Student: The target is a nucleotidyltransferase family protein from Negativibacillus.

Target sequence: MNKQPFLSAIVMACGKGRRFGGNKLTALLDGKELIRYTLDALPAHRFGEILVVTCHPEVMELVSQYPAPFRCIRTDDEQGEQDSTIRCGVRELSLQSEGCLFVAADQPLKLTSSLEQQVDTFVECWQRGEECFVALSFAGKKGNPVFFPKSSYPQLAALLPGQTGSTVLKAHPEQLVLSPAQHPWEMADVDRPEDLLELERIVQENICRNIL

Starting nanobody, with both chains numbered sequentially: EVQLVESGGGVVQPGGSLRLSCAASGFTISEFVMYWYRQAAGIERELIAAISPRGNAVYVDSVKGRFTISRDNSENTMYLQMNSLRAEDTGLYYCARLDYLDDFGGFFKSRKLSWGQGTLVTVSS

The two are predicted to dock like this:
């Protein structure tokens, strides 16, 4: 029987969406709230906890509809700064947590199978006793989400204003493993209202998205 | 041989209305995301409205409720209905087509657009 780590995920859901004139995470992509694509794609059975960190009441209400292991963490930083959101999430991690997947809530097109493979890569590294960061990538270019090992939690908790998870990742380049996405559009984010329109065709044409 | 030809610009008083047209040739307009951009003097072009192949539309806050993007697929033409015009709506109006999105992922979106030549709208009393 192989030993299995307790894994956490932190969904970074406090971004301002300044170009949206409102909360982009509840804006509709092909008739469905943007953040639901991200939450529904996560292979929830692989995680002991999934913490959605947000300052938005409408996101809290939406997350309340999701079963365990999803739960909402309220942050007081209404500015939605990434350093503050990361510190808030890391503070709430279970003491049992051996690795944490940091997930961008505004990147809706991840395939569950790509995330499952990313989890497998992290678990294999952990089982060998190695301290790996595992980033989803396409064509050799790393992106989100990124697995962080427990050994990096103190550095994440100590982020200074303006720093990000990338600050910690860049301090350990030899520990980085890339896990390839299956399609370049898995790496797409939504920053502007027109992004929703530009991604509609991908949503409509791709039955693999979030189906298993 | 993609061409976009804007028309319908002109001089109008504040509170007035104009309807801009973008006649498309060399492609089927309903197969692409289409845009209206505006350029005021001394400012970069800014997106003001977009319409998807499904017919979904988005608008920037400054024009929401006053402008309506639409298209007539039988005429292969896109429109911008502009109501309650204000002096700050003065500028050169361009239509544009999304040619493609950069396939190198979600860190940075690069768009390739095809542009029309623009039509001038002047709102003055």
């Amino acid at each position: 029987m192989n030993k299995q780590p307790f894994l956490s995920a932190i969904v970074m859901a406090c971004g301002k969406g300044r170009r949206f004139g409102g909360n982009k995470l509840t804006a509709l992509l092909d008739g469905k709230e943007l953040i639901r694509y991200t939450l529904d794609a996560l292979p929830a059975h692989r995680f002991g906890e999934i913490l959605v960190v947000t300052c938005h009441p409408e996101v809290m209400e939406l997350v309340s509809q999701y079963p365990a292991p999803f739960r909402c963490i309220r942050t007081d930083d209404e500015q939605g700064e990434q350093d503050s959101t990361i510190r808030c999430g890391v503070r709430e991690l279970s003491l049992q947590s051996e690795g944490c997947l940091f997930v961008a809530a505004d990147q809706p097109l991840k395939l569950t199978s790509s995330l499952e493979q990313q989890v497998d890569t992290f678990v294999e590294c952990w089982q060998r006793g190695e301290e790996c960061f595992v980033a989803l990538s396409f064509a050799g270019k790393k992106g989100n989400p990124v697995f962080f090992p427990k050994s990096s939690y103190p550095q994440l908790a100590a982020l200074l204003p303006g720093q990000t998870g990338s600050t910690v990742l860049k301090a350990h380049p030899e520990q980085l493993v890339l896990s390839p996405a299956q399609h370049p559009w898995e790496m797409a984010d939504v920053d502007r209202p027109e992004d929703l329109l530009e991604l509609e065709r991908i949503v409509q044409e791709n039955i693999c998205r979030n189906i298993l | 041989e993609v061409q976009l030809v804007e028309s319908g610009g002109g001089v109008v008083q504040p509170g007035g209305s104009l309807r801009l047209s973008c006649a498309a040739s060399g492609f089927t307009i309903s197969e692409f995301v289409m845009y209206w951009y505006r350029q005021a003097a001394g400012i970069e072009r800014e997106l003001i409205a977009a319409i998807s192949p499904r017919g979904n539309a988005v608008y920037v806050d400054s024009v929401k409720g006053r402008f309506t993007i639409s298209r007539d697929n039988s005429e292969n033409t896109m429109y911008l209905q502009m109501n309650s015009l204000r002096a700050e709506d003065t500028g050169l109006y361009y239509c544009a087509r999304l040619d493609y999105l950069d396939d190198f992922g979600g860190f940075f979106k690069s768009r390739k657009l095809s542009w029309g030549q623009g039509t001038l709208v002047t709102v003055s009393s």

Tutor: All structures and binding outcomes here are computed predictions, not measurements.

Student: Does Y35F/G106D reduce the binder's predicted affinity?

Tutor: Yes, sharply. Binder Tyr35 in CDR1 rests against target Glu194 and hydrogen-bonds to Glu198, while binder Gly106 in CDR3 has no steady partner. The mutant cannot be placed reliably. Losing the hydroxyl may be responsible, but so may the added aspartate.

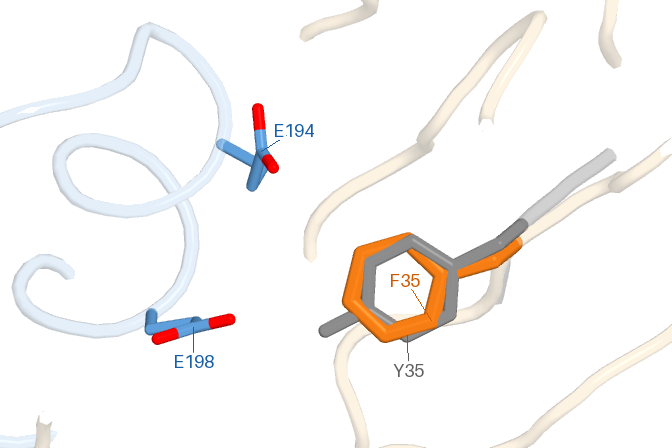
Y35F beside target Glu194 and Glu198, with the old side chain gray, the new one orange and target residues blue. These views use one predicted model apiece and draw its polar contacts as dashes; the description keeps to bonds found in a majority of the models.

Student: Would you keep R54E or drop it?

Tutor: Drop it; predicted binding suffers badly. Binder Arg54 in CDR2 forms a salt bridge with target Asp30 and touches Gln204. With glutamate, no dependable complex emerges, plausibly because attraction to that aspartate becomes repulsion.

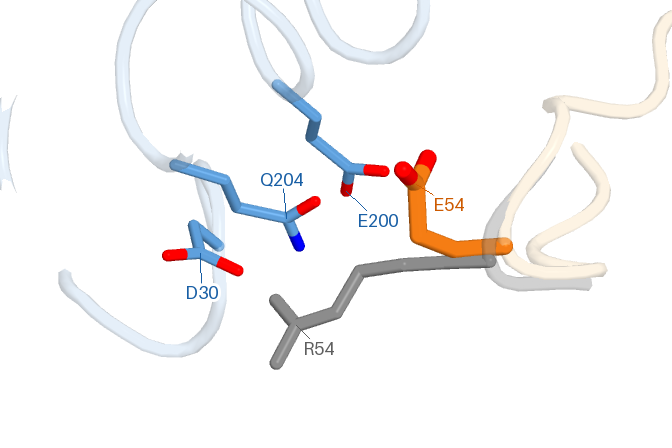
R54E with target Asp30, Glu200 and Gln204.

Student: Does A50F/A57M show enhanced predicted affinity over the running best?

Tutor: No, greatly diminished. Both CDR2 alanines only graze target Leu197, and the mutant's placement is uncertain. The larger side chains may crowd the interface, though neither can be blamed individually.

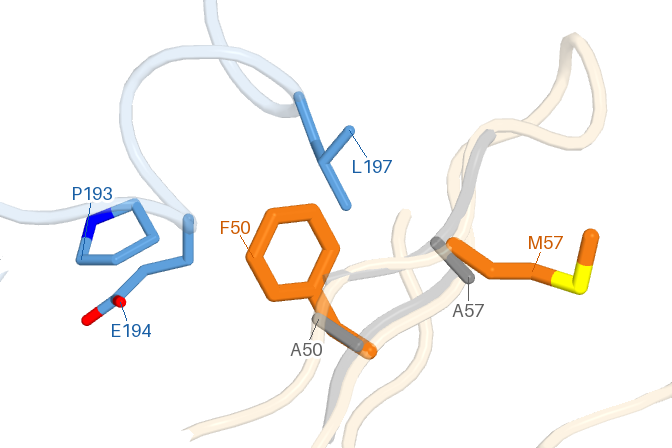
A50F/A57M laid onto the earlier pose, with target Pro193, Glu194 and Leu197.

Student: Might R111N make this a weaker binder?

Tutor: Yes, it is predicted to be much weaker. Binder Arg111 in CDR3 lies near the like-charged target Arg192 but forms a salt bridge with Glu198. Short, neutral asparagine yields no convincing pose, suggesting that the bridge outweighs the repulsion.

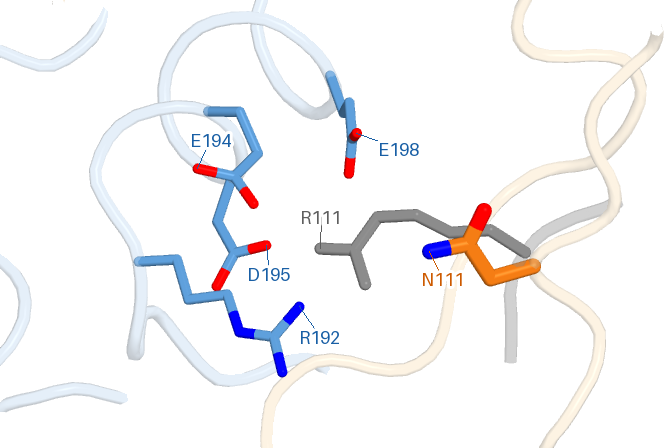
R111N laid onto the earlier pose, with target Arg192, Glu194, Asp195 and Glu198.

Student: Does V58Y reduce the modelled affinity?

Tutor: Yes, severely. Binder Val58 in CDR2 sits against Pro193 and Leu197 on a target helix. Tyrosine leaves the binding arrangement unresolved; its ring is probably too large for this hydrophobic patch.

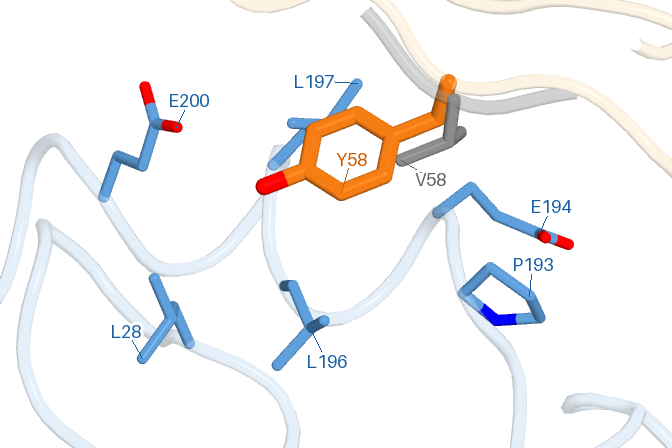
V58Y laid onto the earlier pose, with target residues including Pro193 and Leu197.

Student: Would you keep Y35N/A50I?

Tutor: Drop it; computed binding falls steeply, and the starting design remains the running best. No trustworthy pose appears. Asparagine may be too short to reach target Glu198 as tyrosine does, or isoleucine too bulky beside target Leu197.

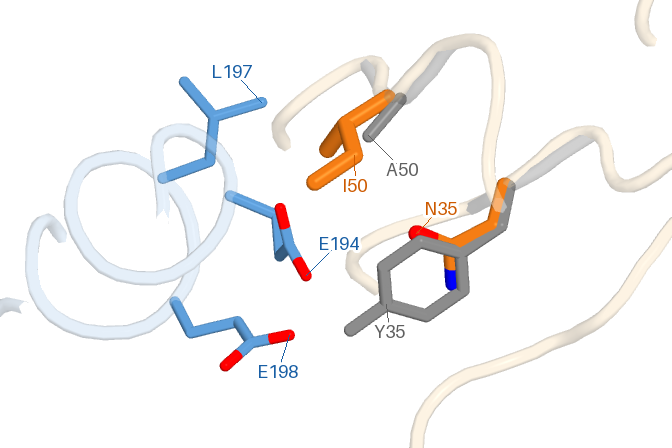
Y35N/A50I laid onto the earlier pose, with target Glu194, Leu197 and Glu198.

Student: Does V58I enhance predicted affinity over the running best?

Tutor: Yes, and it becomes the new running best. Binder Ile58 retains valine's contacts with target Pro193 and Leu197, while binder Phe104 in CDR3 gains contacts with target Trp185 and Ile202. One extra carbon plausibly fills the patch better without tyrosine's bulk.

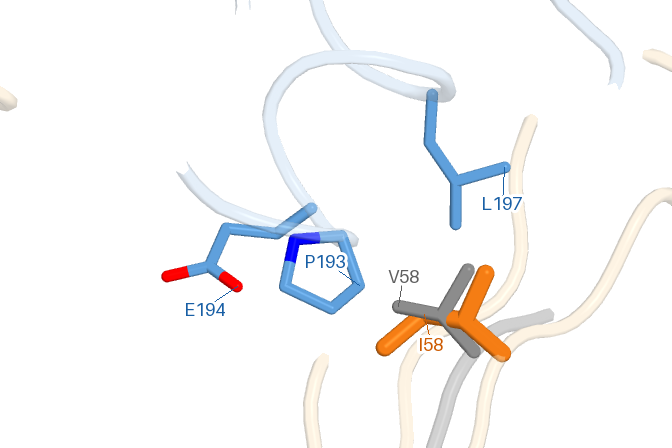
V58I with target Pro193, Glu194 and Leu197.

Student: I wonder whether N56S makes the binder weaker.

Tutor: Yes, far weaker in the prediction. Binder Asn56 in CDR2 hydrogen-bonds to target Glu200, and the serine mutant finds no reliable position. Shorter reach could matter in this design, but without a pose the cause is uncertain.

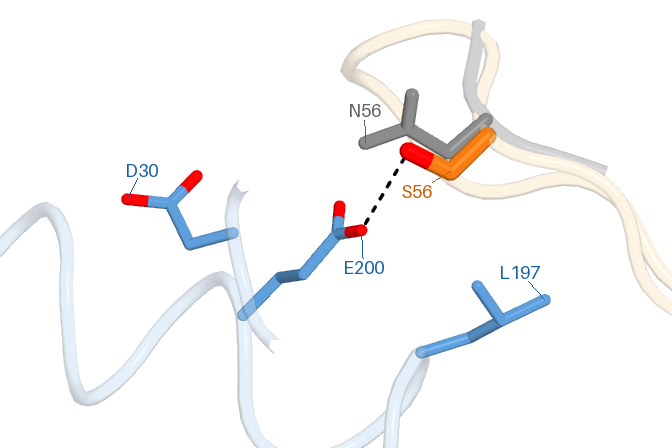
N56S with target Asp30, Leu197 and Glu200.

Student: Does R54F lower the expected affinity?

Tutor: Yes, it lowers it. In the running best, binder Arg54 touches target Glu200 and forms a salt bridge with Asp30. Phenylalanine lies against target Glu200 and Gln204, and binder Phe107 picks up target Phe138. That packing apparently cannot replace the charge pair.

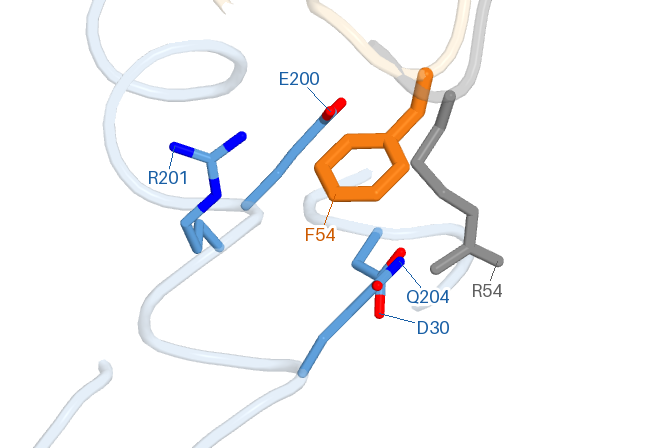
R54F with target Asp30, Glu200, Arg201 and Gln204.

Student: Keep Y35K/R54N or drop it?

Tutor: Drop it; modelled binding suffers. Binder Lys35 turns the hydrogen bond with target Glu198 into a salt bridge, while binder Asn54 trades arginine's bridge for hydrogen bonds to target Asp30 and Glu200. Binder Phe108 replaces Phe104 against target Trp185 and Ile202, and binder Val33 loses target Leu197. The two substitutions' effects cannot be separated.

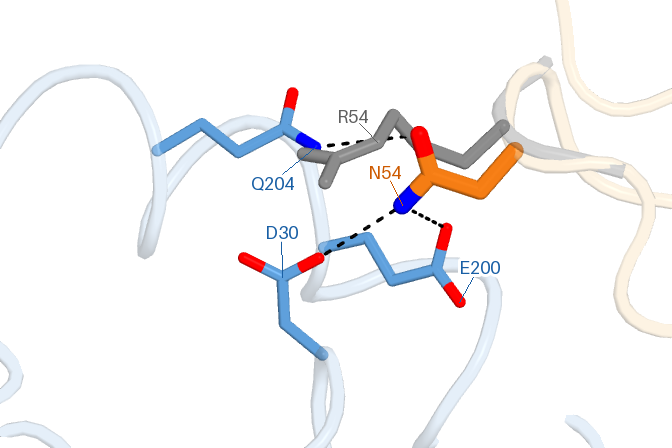
R54N with target Asp30, Glu200 and Gln204.

Student: Does A50G show enhanced computed affinity?

Tutor: No, diminished. Glycine, like alanine, only brushes target Leu197. Binder Tyr35 and Asp61 even gain contacts with target Glu194 and Gly21, respectively, so the contacts don't explain the decline. Glycine may loosen the local backbone.

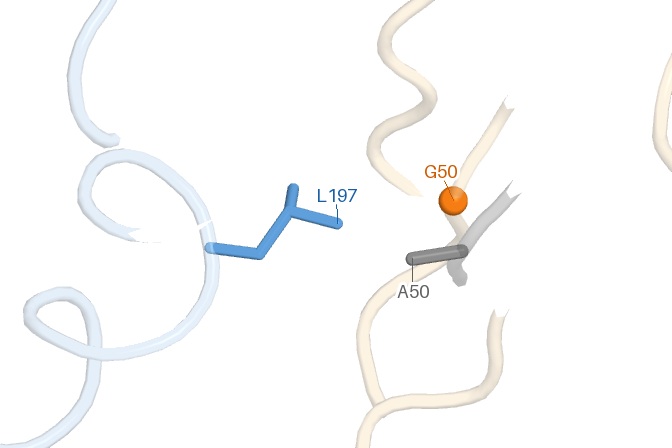
A50G beside target Leu197.

Student: Could you tell me whether A50V/F108D weakens the binder?

Tutor: Yes, it is predicted to. Binder Val50 meets target Leu197 more fully than alanine does, but binder Val33 moves from that leucine to target Glu198. Binder position 108 has no lasting contact either way. Crowding by valine or an added negative charge near an acidic surface could be responsible.

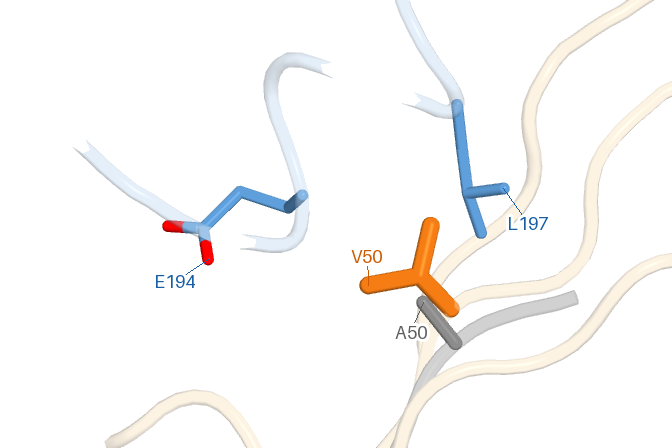
A50V with target Glu194 and Leu197.

Student: Does S52V/F107L reduce predicted affinity?

Tutor: Yes, drastically. Binder Ser52 in CDR2 touches target Leu197 and hydrogen-bonds to Glu200, while binder Phe107 in CDR3 lies against target Lys141, Lys142 and Met187. The mutant has no credible placement, which could reflect the lost hydroxyl, the lost ring or both.

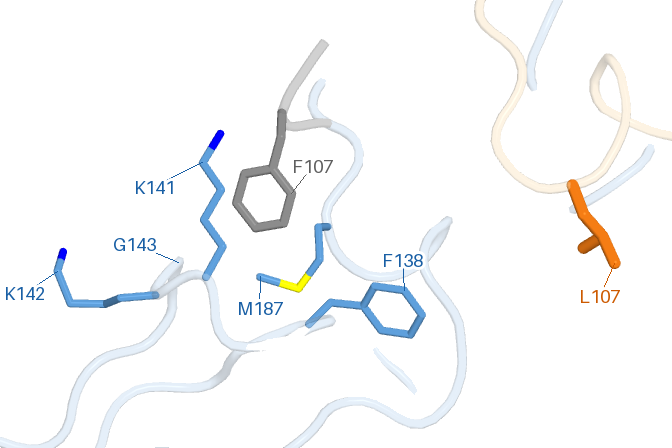
F107L laid onto the earlier pose, with target residues including Lys141, Lys142 and Met187.

Student: Would you keep Y100R/F108L?

Tutor: Keep it; predicted binding improves, and both substitutions join V58I in the running best. Neither CDR3 position touches the target consistently, before or after, so direct contacts offer no explanation. Arginine might complement the acidic surface, or the loop might settle differently.

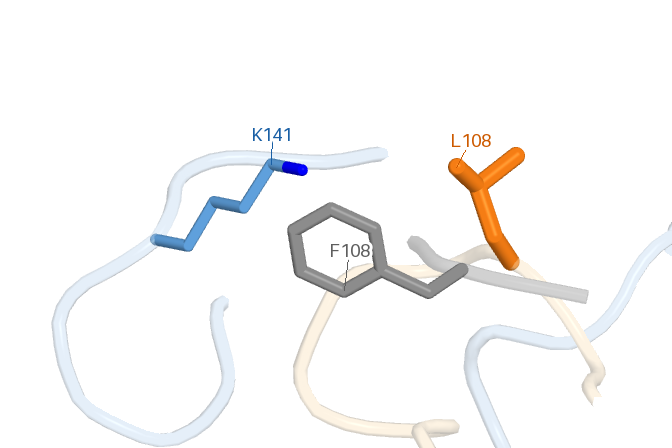
F108L with target Lys141.

Student: Does G105P show enhanced modelled affinity over that running best?

Tutor: No, diminished. Binder Gly105 in CDR3 skims target Phe138, Lys141 and Pro184; proline presses against target Phe138, Pro184 and Met187, and the binder shifts. Despite other new contacts, binder Phe107 leaves target Lys141 and Met187 for Ile202, and binder Arg111 loses packing against target Glu198. A stiffer loop may cost more than proline gains.

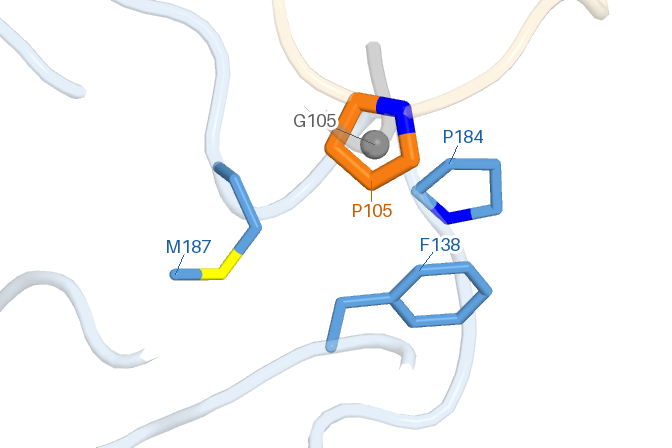
G105P with target Phe138, Pro184 and Met187.

Student: Might E31D/G105P make a weaker binder?

Tutor: Yes, weaker as modelled. Binder position 31 in CDR1 hardly reaches target Arg201 with either acid, while the proline meets target Met187. Binder Leu101 loses target Glu198, and binder Arg111 swaps its salt bridge there for one with target Asp195, possibly a poor exchange.

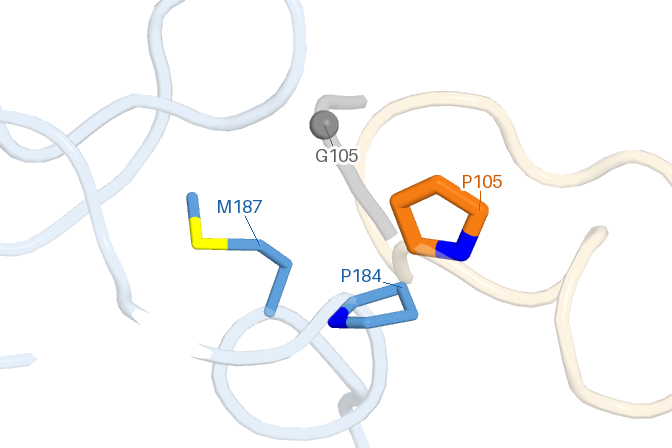
G105P with target Pro184 and Met187, the old binder laid onto the new pose.

Student: Does N56S/G105P reduce computed affinity?

Tutor: No, it leaves it about as is, and the running best stays. Binder Ser56 preserves the hydrogen bond to target Glu200, and the proline meets target Phe138 and Pro184. As the pose moves, binder Val33, Tyr35 and Pro53 gain contacts while Leu101 and Phe107 lose some. Each substitution hurts alone, N56S in an earlier design, so their effects seem to depend on context.

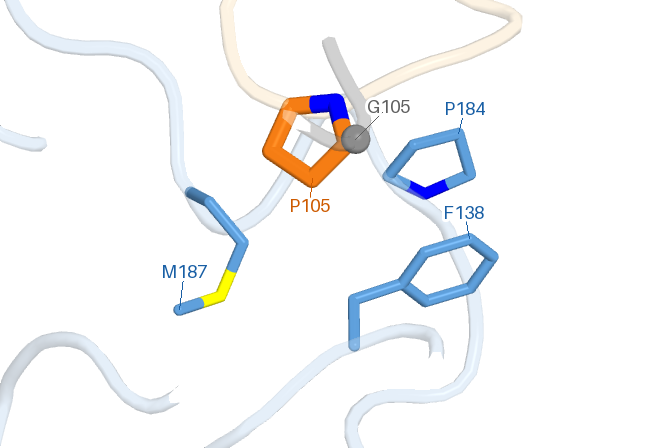
G105P with target Phe138, Pro184 and Met187.

Student: Would you keep L101E/G105P or drop it?

Tutor: Drop it; expected binding suffers. Binder Leu101 in CDR3 rests on target Glu198, but neither new residue holds a steady contact. Binder Arg111 again trades target Glu198 for Asp195. Repulsion between the glutamates is plausible, though proline may contribute.

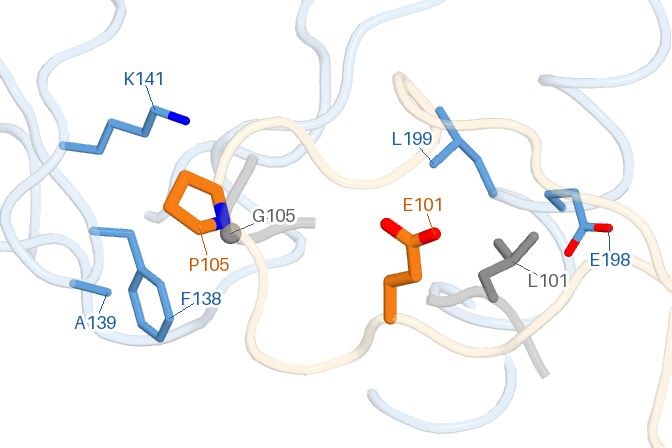
L101E/G105P with target residues including Phe138, Lys141 and Glu198.

Student: Which design comes out best overall?

Tutor: The one carrying V58I/Y100R/F108L. It is predicted to bind far better than the start, with moderate confidence in its interface.

Final sequence: EVQLVESGGGVVQPGGSLRLSCAASGFTISEFVMYWYRQAAGIERELIAAISPRGNAIYVDSVKGRFTISRDNSENTMYLQMNSLRAEDTGLYYCARLDRLDDFGGFLKSRKLSWGQGTLVTVSS

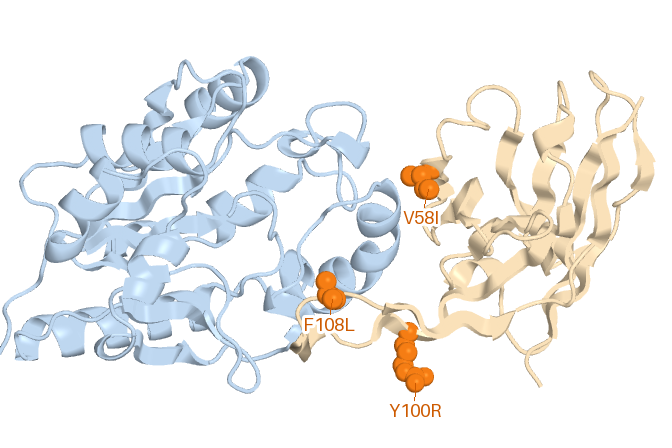
The final complex, target pale blue and binder pale orange, with side chains that differ from the start as orange spheres.

Student: So what does this target want from a binder?

Tutor: The predictions favor hydrophobic packing along the target helix bearing Pro193, Glu194, Leu197 and Glu198, supplied by binder Val33, Leu47, Ile58, Leu98 and Leu101. Size matters: binder position 58 prefers isoleucine to valine or tyrosine, and no mutant replacing Ala50 does better.

Around that patch, they favor positive charges and hydrogen-bond donors facing the target's acids. Binder Arg54 pairs with target Asp30, binder Arg111 with target Glu194 and Glu198, and binder Lys109 with target Asp189 and Asp195. Binder Tyr35 hydrogen-bonds to target Glu198, and binder Ser52 and Asn56 to target Glu200.

Aromatic rings in CDR3 extend the interface, with binder Phe104 on target Pro184, Trp185 and Ala188, and binder Phe107 on target Lys141, Lys142 and Met187, though no mutant isolates their contributions.

On the binder, the predictions argue against losing the arginine at 54 or 111, adding bulky rings beside target Leu197, or placing acids opposite the target's acids. They also favor keeping Gly105, where proline at best breaks even.